Designing an antibody Fv against a bacterial metal-sulfur cluster assembly factor

Target, the metal-sulfur cluster assembly factor (residues unprefixed): MDERVLDALREVIDPETGLDIVSMGLVYGAEVDGDGVRVRLTMTSAACPMGDEIVEEAEAVLARVFHDRARVDVELVWDPPWTPERMTDEARAFFGWEGE

Starting Fv (heavy chain H: and light chain L:, each numbered sequentially): VH: EVKLLESGGGLVQPGGSQKLSCAASGFDFSIAMMSWVRQAPGKGLEWIGEIISIGGKINYTPSLKDKFIISRDNAKNTLYLQMSKVRSEDTALYYCARSSAYGMSYWGQGTTLTVSS VL: DIVMTQAAFSNPVTLGTSASISCRSSKSVNLDSPLVPFYWYLQKPGQSPQLLIYQLTKLASGVPDRFSSSGSGTDFTLRISRVEAEDVGVYYCAQRDKGVTTFGGGTKLEIK

Here is the predicted structure of the unmutated complex.
Amino acid sequence: MDERVLDALREVIDPETGLDIVSMGLVYGAEVDGDGVRVRLTMTSAACPMGDEIVEEAEAVLARVFHDRARVDVELVWDPPWTPERMTDEARAFFGWEGE
Amino acid sequence: EVKLLESGGGLVQPGGSQKLSCAASGFDFSIAMMSWVRQAPGKGLEWIGEIISIGGKINYTPSLKDKFIISRDNAKNTLYLQMSKVRSEDTALYYCARSSAYGMSYWGQGTTLTVSS
Amino acid sequence: DIVMTQAAFSNPVTLGTSASISCRSSKSVNLDSPLVPFYWYLQKPGQSPQLLIYQLTKLASGVPDRFSSSGSGTDFTLRISRVEAEDVGVYYCAQRDKGVTTFGGGTKLEIK
Repeated sequence: MDERVLDALREVIDPETGLDIVSMGLVYGAEVDGDGVRVRLTMTSAACPMGDEIVEEAEAVLARVFHDRARVDVELVWDPPWTPERMTDEARAFFGWEGE
Repeated sequence: EVKLLESGGGLVQPGGSQKLSCAASGFDFSIAMMSWVRQAPGKGLEWIGEIISIGGKINYTPSLKDKFIISRDNAKNTLYLQMSKVRSEDTALYYCARSSAYGMSYWGQGTTLTVSS
Repeated sequence: DIVMTQAAFSNPVTLGTSASISCRSSKSVNLDSPLVPFYWYLQKPGQSPQLLIYQLTKLASGVPDRFSSSGSGTDFTLRISRVEAEDVGVYYCAQRDKGVTTFGGGTKLEIK
């Protein structure tokens, strides 16, 4: 995944936990492709009502950071389903997943 | 406006059971992390545990794990604390709080449990 | 088990002067983590606790900038410049470790 795109997405906060979406493992794809930026996001479950708001926030952050690109595409995806194992090690430890 | 209201306290005999409730409003309860904290009379704060929306994860202070069960009902916007085999040491003011990585930012007023012999 | 140690009382202070409240942890807090798991809470007389500081140094919403916090490893200090009457209460430090939050015993701020 493109590191500049991931760094920008760290500004997007999951309102459930207060962590950024990168630390939560919600970013499934992050590429710079020609003159566009393409991101694939998931949520912790398909029932999460915050999906549209998080997509909108990600679009706004990416449009600002990559203002020199013609396109910013952010898509919600559901496969594979998210699991806590997708969190960073620090995030899992903070919430108590480490040592289970 | 975030509001948390605890209830279900009162007088309980030693060895008994009690279930406390925390009614939540002013935020999306279904995605929130929620905590219980107690304060014995004249004493400091003691963290009991929290329930995280993700994966149904529940964390407890290890020494309290066998005494308490935390649960939630998202349809009723209500957090619960179930206590069993209560002792005089469980006499306290019980707070619920909305928590996150930023800490416990919103607290209720508390409900008092009194365990009398 | 983690123990957070605070003196039960601060040194009494005159209104308008500075106060310091110390906290010592039995386990070092990882300050290199982006999720620095150290907090300060205030409980004013007759009130519920309120969050003052998160991530060791960051002020919670609505907390005035005369509050500050610093520390290293196991030793932490909350400083209050220009103490006001509304600052009276009990100050608790807290650490989160492996999903468990531990409070200090609390330090009561006293005004001369």

All structures and binding outcomes here came from computation, and none was measured.

The first design carried H:p.Arg98Lys, at the base of CDR-H3. Relative to the starting Fv, it was predicted to bind about the same. The arginine had only grazed Pro15, and the lysine made no lasting contact, so little seemed to be at stake in exchanging one positive side chain for another. The starting Fv remained the incumbent, the best design so far.

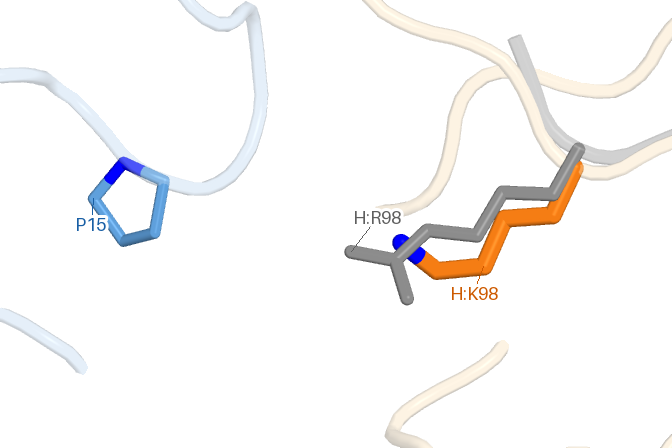
H:p.Arg98Lys beside Pro15, with the old side chain gray, the new one orange and target residues blue. These views use one predicted model apiece and draw its polar contacts as dashes; the description keeps to bonds found in a majority of the models.

Per the model, L:p.Arg96Asp in CDR-L3 sharply lowered affinity. The arginine had rested against Phe94 and hydrogen-bonded to its backbone, whereas with aspartate the complex could not be modelled with confidence. A short, negative side chain may have been a poor neighbour for backbone carbonyls and an aromatic ring. The edit was dropped.

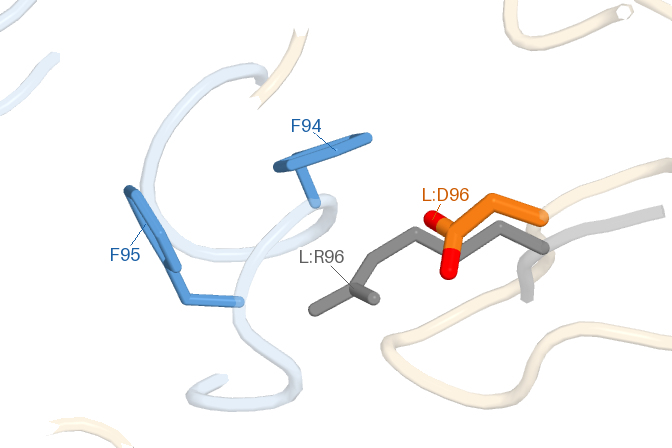
L:p.Arg96Asp with Phe94 and Phe95.

Bearing H:p.Gly55Leu in CDR-H2, the binder was predicted to hold the target more strongly. Glycine, lacking a side chain, had made no steady contact, but leucine reached Pro84 and Trp97. Covering these nonpolar rings plausibly shielded more hydrophobic surface from water. This design became the incumbent.

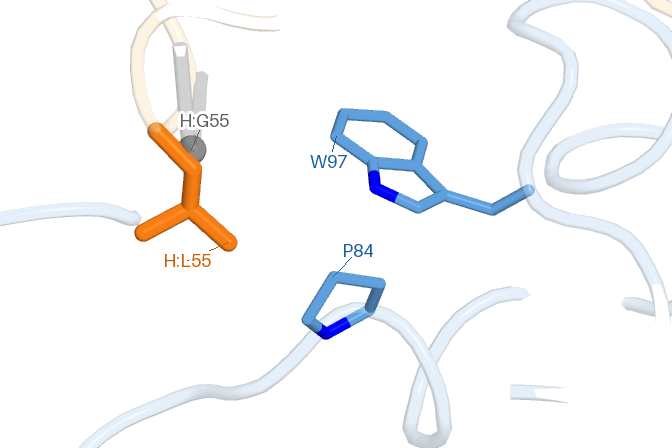
H:p.Gly55Leu with Pro84 and Trp97.

Next came L:p.Leu35Ile in CDR-L1, which was computed to bind better than the incumbent. Leucine had touched Leu19 and Phe94; isoleucine kept only Leu19, while L:Lys98 gained a salt bridge to the target's Glu98. The local contacts did not explain the gain, though branching closer to the backbone may have shifted how the loop sat. The edit was kept.

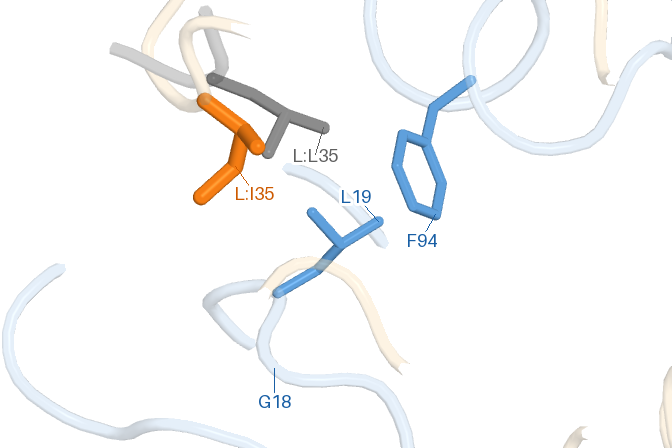
L:p.Leu35Ile with Gly18, Leu19 and Phe94.

In the model, L:p.Gly99Tyr in CDR-L3 lowered affinity. The glycine's backbone hydrogen bond to Ala93 gave way to tyrosine lying against Gly96. H:Leu55 gained Phe95, but H:Ile31 lost Pro49 and Met50, and H:Ile54 lost Trp82. A bulky ring probably obstructed the close approach of the two backbones, and the edit was discarded.

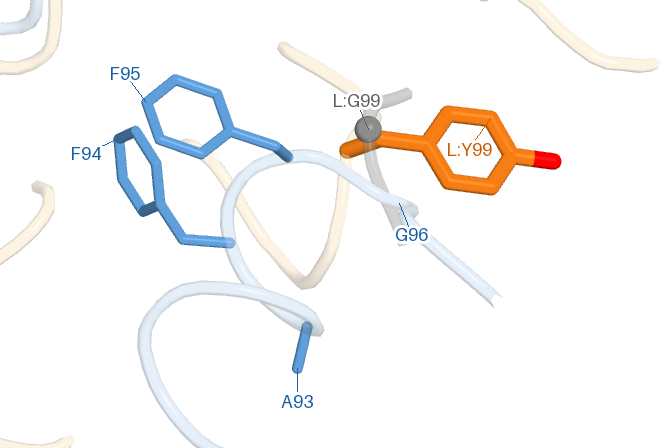
L:p.Gly99Tyr with Ala93, Phe94, Phe95 and Gly96.

With H:p.Leu55Trp in CDR-H2, the binder's predicted strength was about unchanged. Tryptophan exchanged Pro84 and Trp97 for Met24, Trp82, Met87 and Phe95, and L:Pro37 gained Phe94. However, H:Ile31 lost Met50, H:Ile54 lost Trp97, and the L:Lys98 salt bridge disappeared. The larger hydrophobe seemed to redistribute contact without adding to the whole, so leucine stayed.

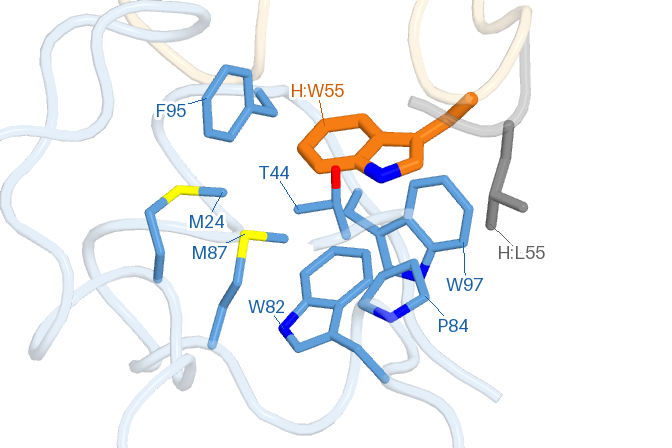
H:p.Leu55Trp with Met24, Thr44, Trp82, Pro84, Met87, Phe95 and Trp97.

The next design combined H:p.Leu55Trp, H:p.Lys57Leu, H:p.Tyr102Val and L:p.Arg96Gly. Relative to the incumbent, its predicted binding was about the same. In CDR-H2, H:Trp55 again spread over the hydrophobic patch, and H:Leu57 kept Trp97 but lost Gly96. In CDR-H3, H:Val102 settled against Gly18, while L:Gly96 gave up the arginine's hold on Phe94. That arginine was thus dispensable here, though the other edits may have compensated. None was adopted.

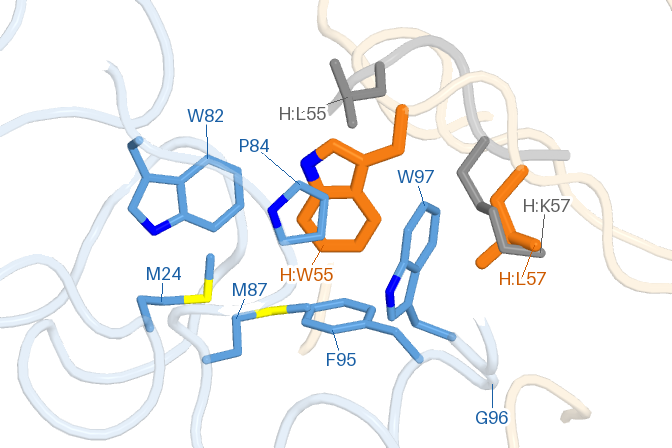
H:p.Leu55Trp and H:p.Lys57Leu with Met24, Trp82, Pro84, Met87, Phe95, Gly96 and Trp97.

According to the model, H:p.Tyr102Arg in CDR-H3 boosted affinity. Tyrosine had only brushed Ile13 and Gly18, whereas arginine lay against both. No salt bridge appeared, so its long, flexible stem may simply have fitted this loop better. H:Leu55 added Met87 and Phe95 and L:Pro37 added Phe94, although H:Ile31 lost Pro49 and Met50 and H:Ile54 lost Trp82. This became the incumbent.

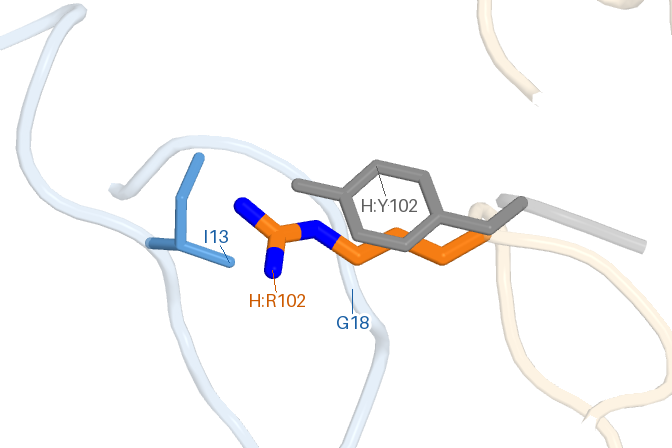
H:p.Tyr102Arg with Ile13 and Gly18.

Carrying H:p.Ala32Tyr in CDR-H1, the binder was expected to bind with much the same strength. Alanine had made no steady contact, and tyrosine only skimmed Pro15 and Glu16. H:Ile31 and H:Ile54 recovered the contacts they had just lost, but H:Leu55 let go of Met87, Phe95 and Trp97. The shifts apparently cancelled, and the incumbent stood.

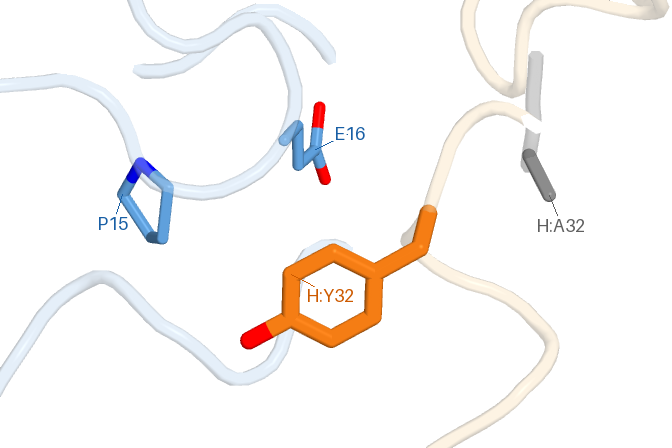
H:p.Ala32Tyr with Pro15 and Glu16.

Together, H:p.Lys57Leu in CDR-H2 and L:p.Pro34Arg in CDR-L1 were predicted to bind better than the incumbent. H:Leu57 gave up Gly96 and offered Trp97 a wholly nonpolar partner. The proline had been at the fringe of Asp20 and Ser23; L:Arg34 instead made a backbone hydrogen bond to Glu90 and lay against Arg10. Like charges repel, but arginines can stack their flat ends, which may have eased the cost. Neither edit could be credited alone, and both were kept.

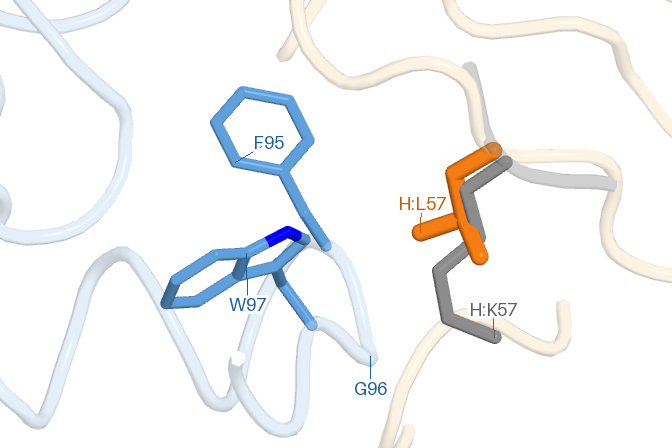
H:p.Lys57Leu with Phe95, Gly96 and Trp97.

Per the model, H:p.Asn59Ile in CDR-H2 left affinity about where it was. Asparagine had hydrogen-bonded to the Phe95 backbone, which an isoleucine side chain cannot do, and the replacement only grazed Phe95 and Gly96. H:Met33 gained contact with Phe95, perhaps offsetting the loss. Asparagine was retained.

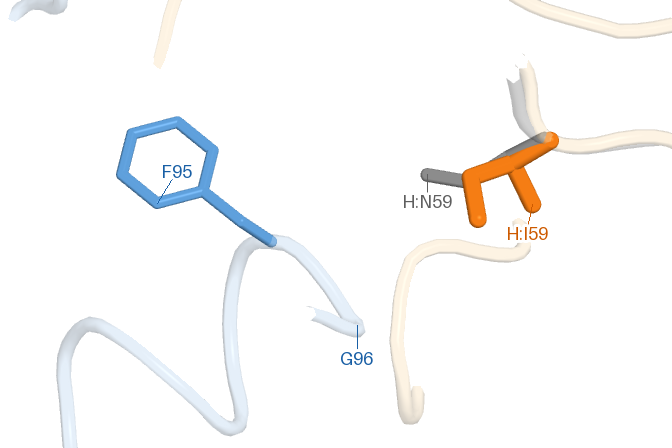
H:p.Asn59Ile with Phe95 and Gly96.

Bearing L:p.Ile35Phe in CDR-L1, the binder had essentially the same predicted strength. By now the isoleucine touched Leu19, Glu90, Ala91 and Phe94, and phenylalanine kept them all while adding Ser23. The site evidently had room for a ring, but isoleucine seemed to cover the useful surface already, and it stayed.

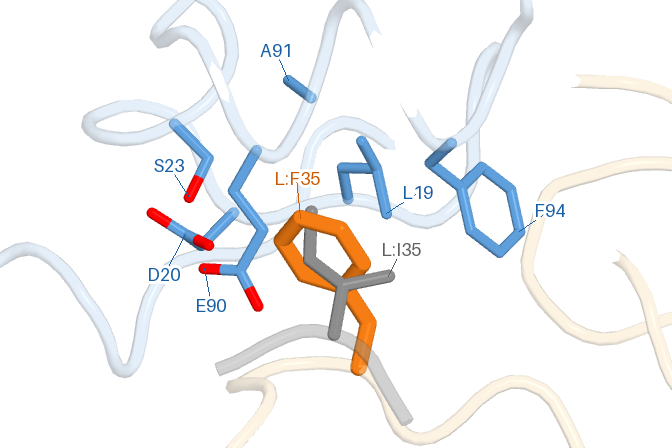
L:p.Ile35Phe with Leu19, Asp20, Ser23, Glu90, Ala91 and Phe94.

Another design joined H:p.Leu55Glu, H:p.Leu57Arg, H:p.Ala101Pro and L:p.Thr101Phe. Relative to the incumbent, it was predicted to bind far worse. In CDR-H2, H:Glu55 kept Pro84 but lost Met87, Phe95 and Trp97, while H:Arg57 gained hydrogen bonds to the Phe95 and Gly96 backbone and a salt bridge to Glu100. In CDR-H3, H:Pro101 preserved the packing but, having no amide hydrogen, lost the backbone bond to Thr17. L:Phe101, like the threonine, stayed clear of the target. The lost bond and the charge on a hydrophobic patch were both plausible causes, and all the edits were dropped.

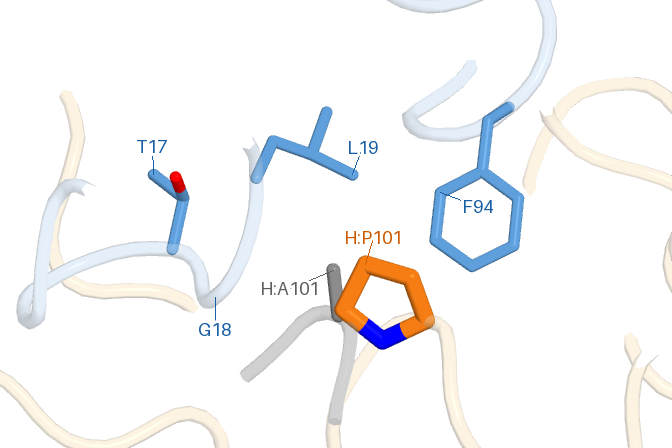
H:p.Ala101Pro with Thr17, Gly18, Leu19 and Phe94.

In the model, H:p.Ser100Asn in CDR-H3 hardly altered affinity. Serine had touched Thr17; asparagine also reached Gly18 and hydrogen-bonded to the Pro15 backbone. A new hydrogen bond often only replaces one made with water, which may be why it brought no clear benefit. Serine stayed.

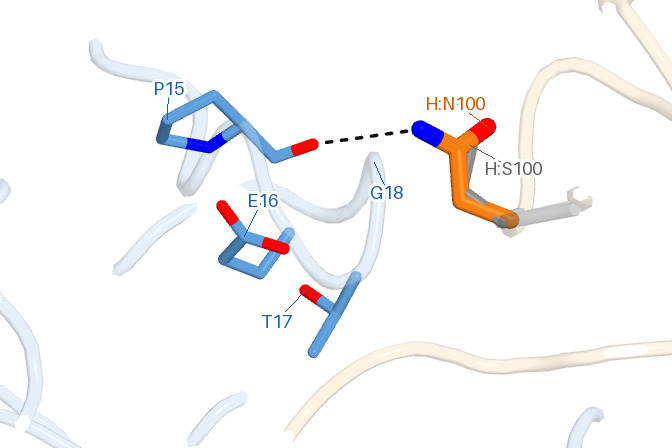
H:p.Ser100Asn with Pro15, Glu16, Thr17 and Gly18.

With H:p.Ala32Tyr, H:p.Leu57Met, L:p.Pro37Thr and L:p.Leu56Ala, the binder was predicted to bind more strongly. The edited sites changed little: H:Tyr32 skimmed Pro15 and Glu16, H:Met57 kept Trp97, L:Thr37 in CDR-L1 kept Phe94, and L:Ala56 in CDR-L2 remained out of contact. Elsewhere, H:Met33 gained Phe94 and Phe95 and H:Ile31 regained Pro49, while H:Ser100 lost Thr17. The benefit may therefore have been indirect, and it could not be assigned to any one edit. This design became the incumbent.

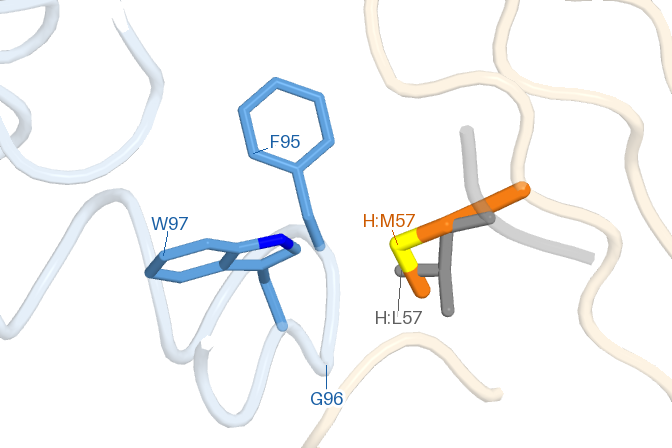
H:p.Leu57Met with Phe95, Gly96 and Trp97.

The combination of H:p.Asp28Lys, H:p.Ile31Leu, H:p.Leu55His and L:p.Arg96Tyr was computed to bind far worse than the incumbent. In CDR-H1, H:Lys28 moved closer to Pro49, and H:Leu31 kept Glu16 and Pro49. L:Tyr96 preserved both the packing and the hydrogen bond at Phe94. The more polar H:His55, however, held only Pro84, and H:Met33 lost Phe94. As with glutamate, retreat from Met87, Phe95 and Trp97 was a likely contributor, though not an isolated one. The set was rejected.

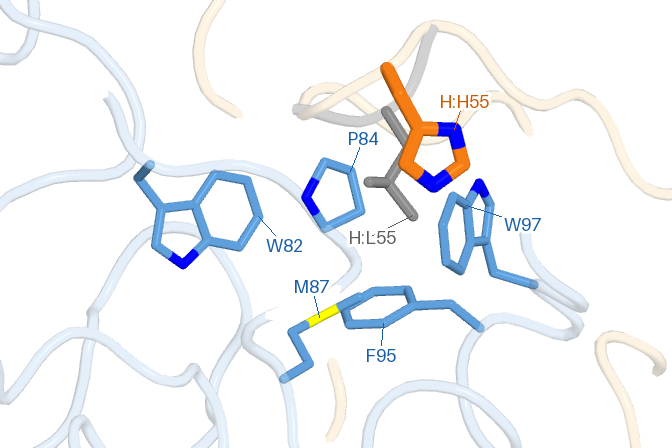
H:p.Leu55His with Trp82, Pro84, Met87, Phe95 and Trp97.

Per the model, L:p.Ser33Tyr in CDR-L1 made little difference to affinity. Serine had been just within reach of Glu90; tyrosine lay against it, and L:Arg34 and L:Ile35 gained backbone hydrogen bonds to the same residue. Extra contact with a charged, probably exposed helix residue seemed to be worth little, and the incumbent stood.

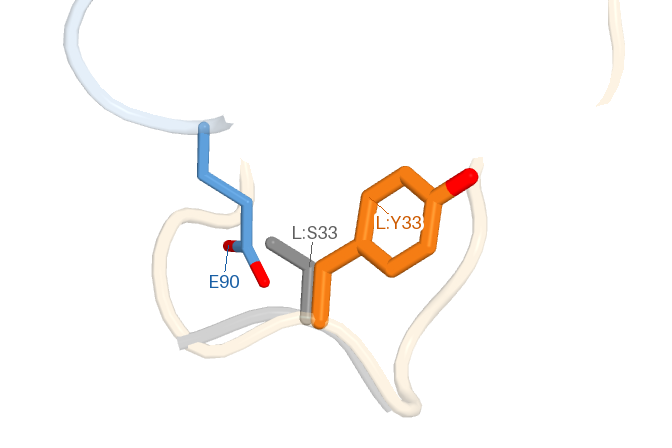
L:p.Ser33Tyr with Glu90.

The best design overall carried H:p.Ala32Tyr, H:p.Gly55Leu, H:p.Lys57Met, H:p.Tyr102Arg, L:p.Pro34Arg, L:p.Leu35Ile, L:p.Pro37Thr and L:p.Leu56Ala. Its interface was modelled with confidence, and it was predicted to bind far better than the starting Fv.

Its sequence was: VH: EVKLLESGGGLVQPGGSQKLSCAASGFDFSIYMMSWVRQAPGKGLEWIGEIISILGMINYTPSLKDKFIISRDNAKNTLYLQMSKVRSEDTALYYCARSSARGMSYWGQGTTLTVSS VL: DIVMTQAAFSNPVTLGTSASISCRSSKSVNLDSRIVTFYWYLQKPGQSPQLLIYQATKLASGVPDRFSSSGSGTDFTLRISRVEAEDVGVYYCAQRDKGVTTFGGGTKLEIK

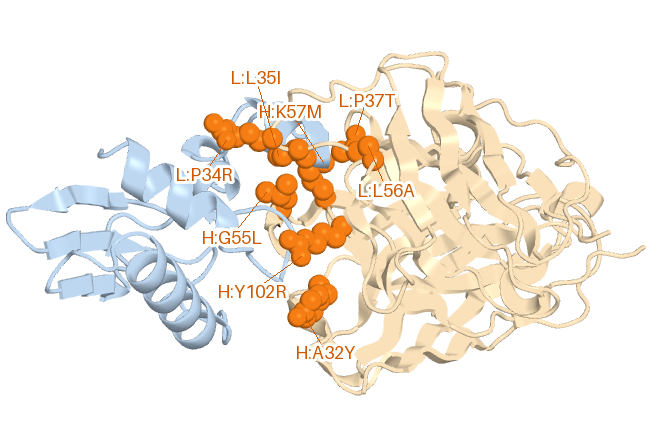
The final complex, with the target pale blue, the binder pale orange and side chains that differ from the start as orange spheres.

The predictions favored a binder that covered Phe94, Phe95 and their neighbours with nonpolar side chains. They supported leucine at H:55 for Pro84, Met87, Phe95 and Trp97, and isoleucine at L:35 for Leu19 and the helix bearing Phe94. H:Met33, H:Ile52 and H:Met57 completed this cover, while H:Ile31 and H:Ile54 met the target's loops. Arginine was favored at H:102 beside Ile13 and, as part of a pair of edits, at L:34. Small residues at H:101 and L:99 went with backbone hydrogen bonds to Thr17 and Phe94, and L:Arg96 and H:Asn59 also bonded to the target's backbone, though neither appeared indispensable.

The predictions argued against aspartate at L:96 and a bulky ring at L:99. Less certainly, because these came only in combinations, they disfavored glutamate or histidine at H:55 and proline at H:101. Larger aromatics at H:55 or L:35, and extra contacts from L:33 or H:100, brought no predicted gain.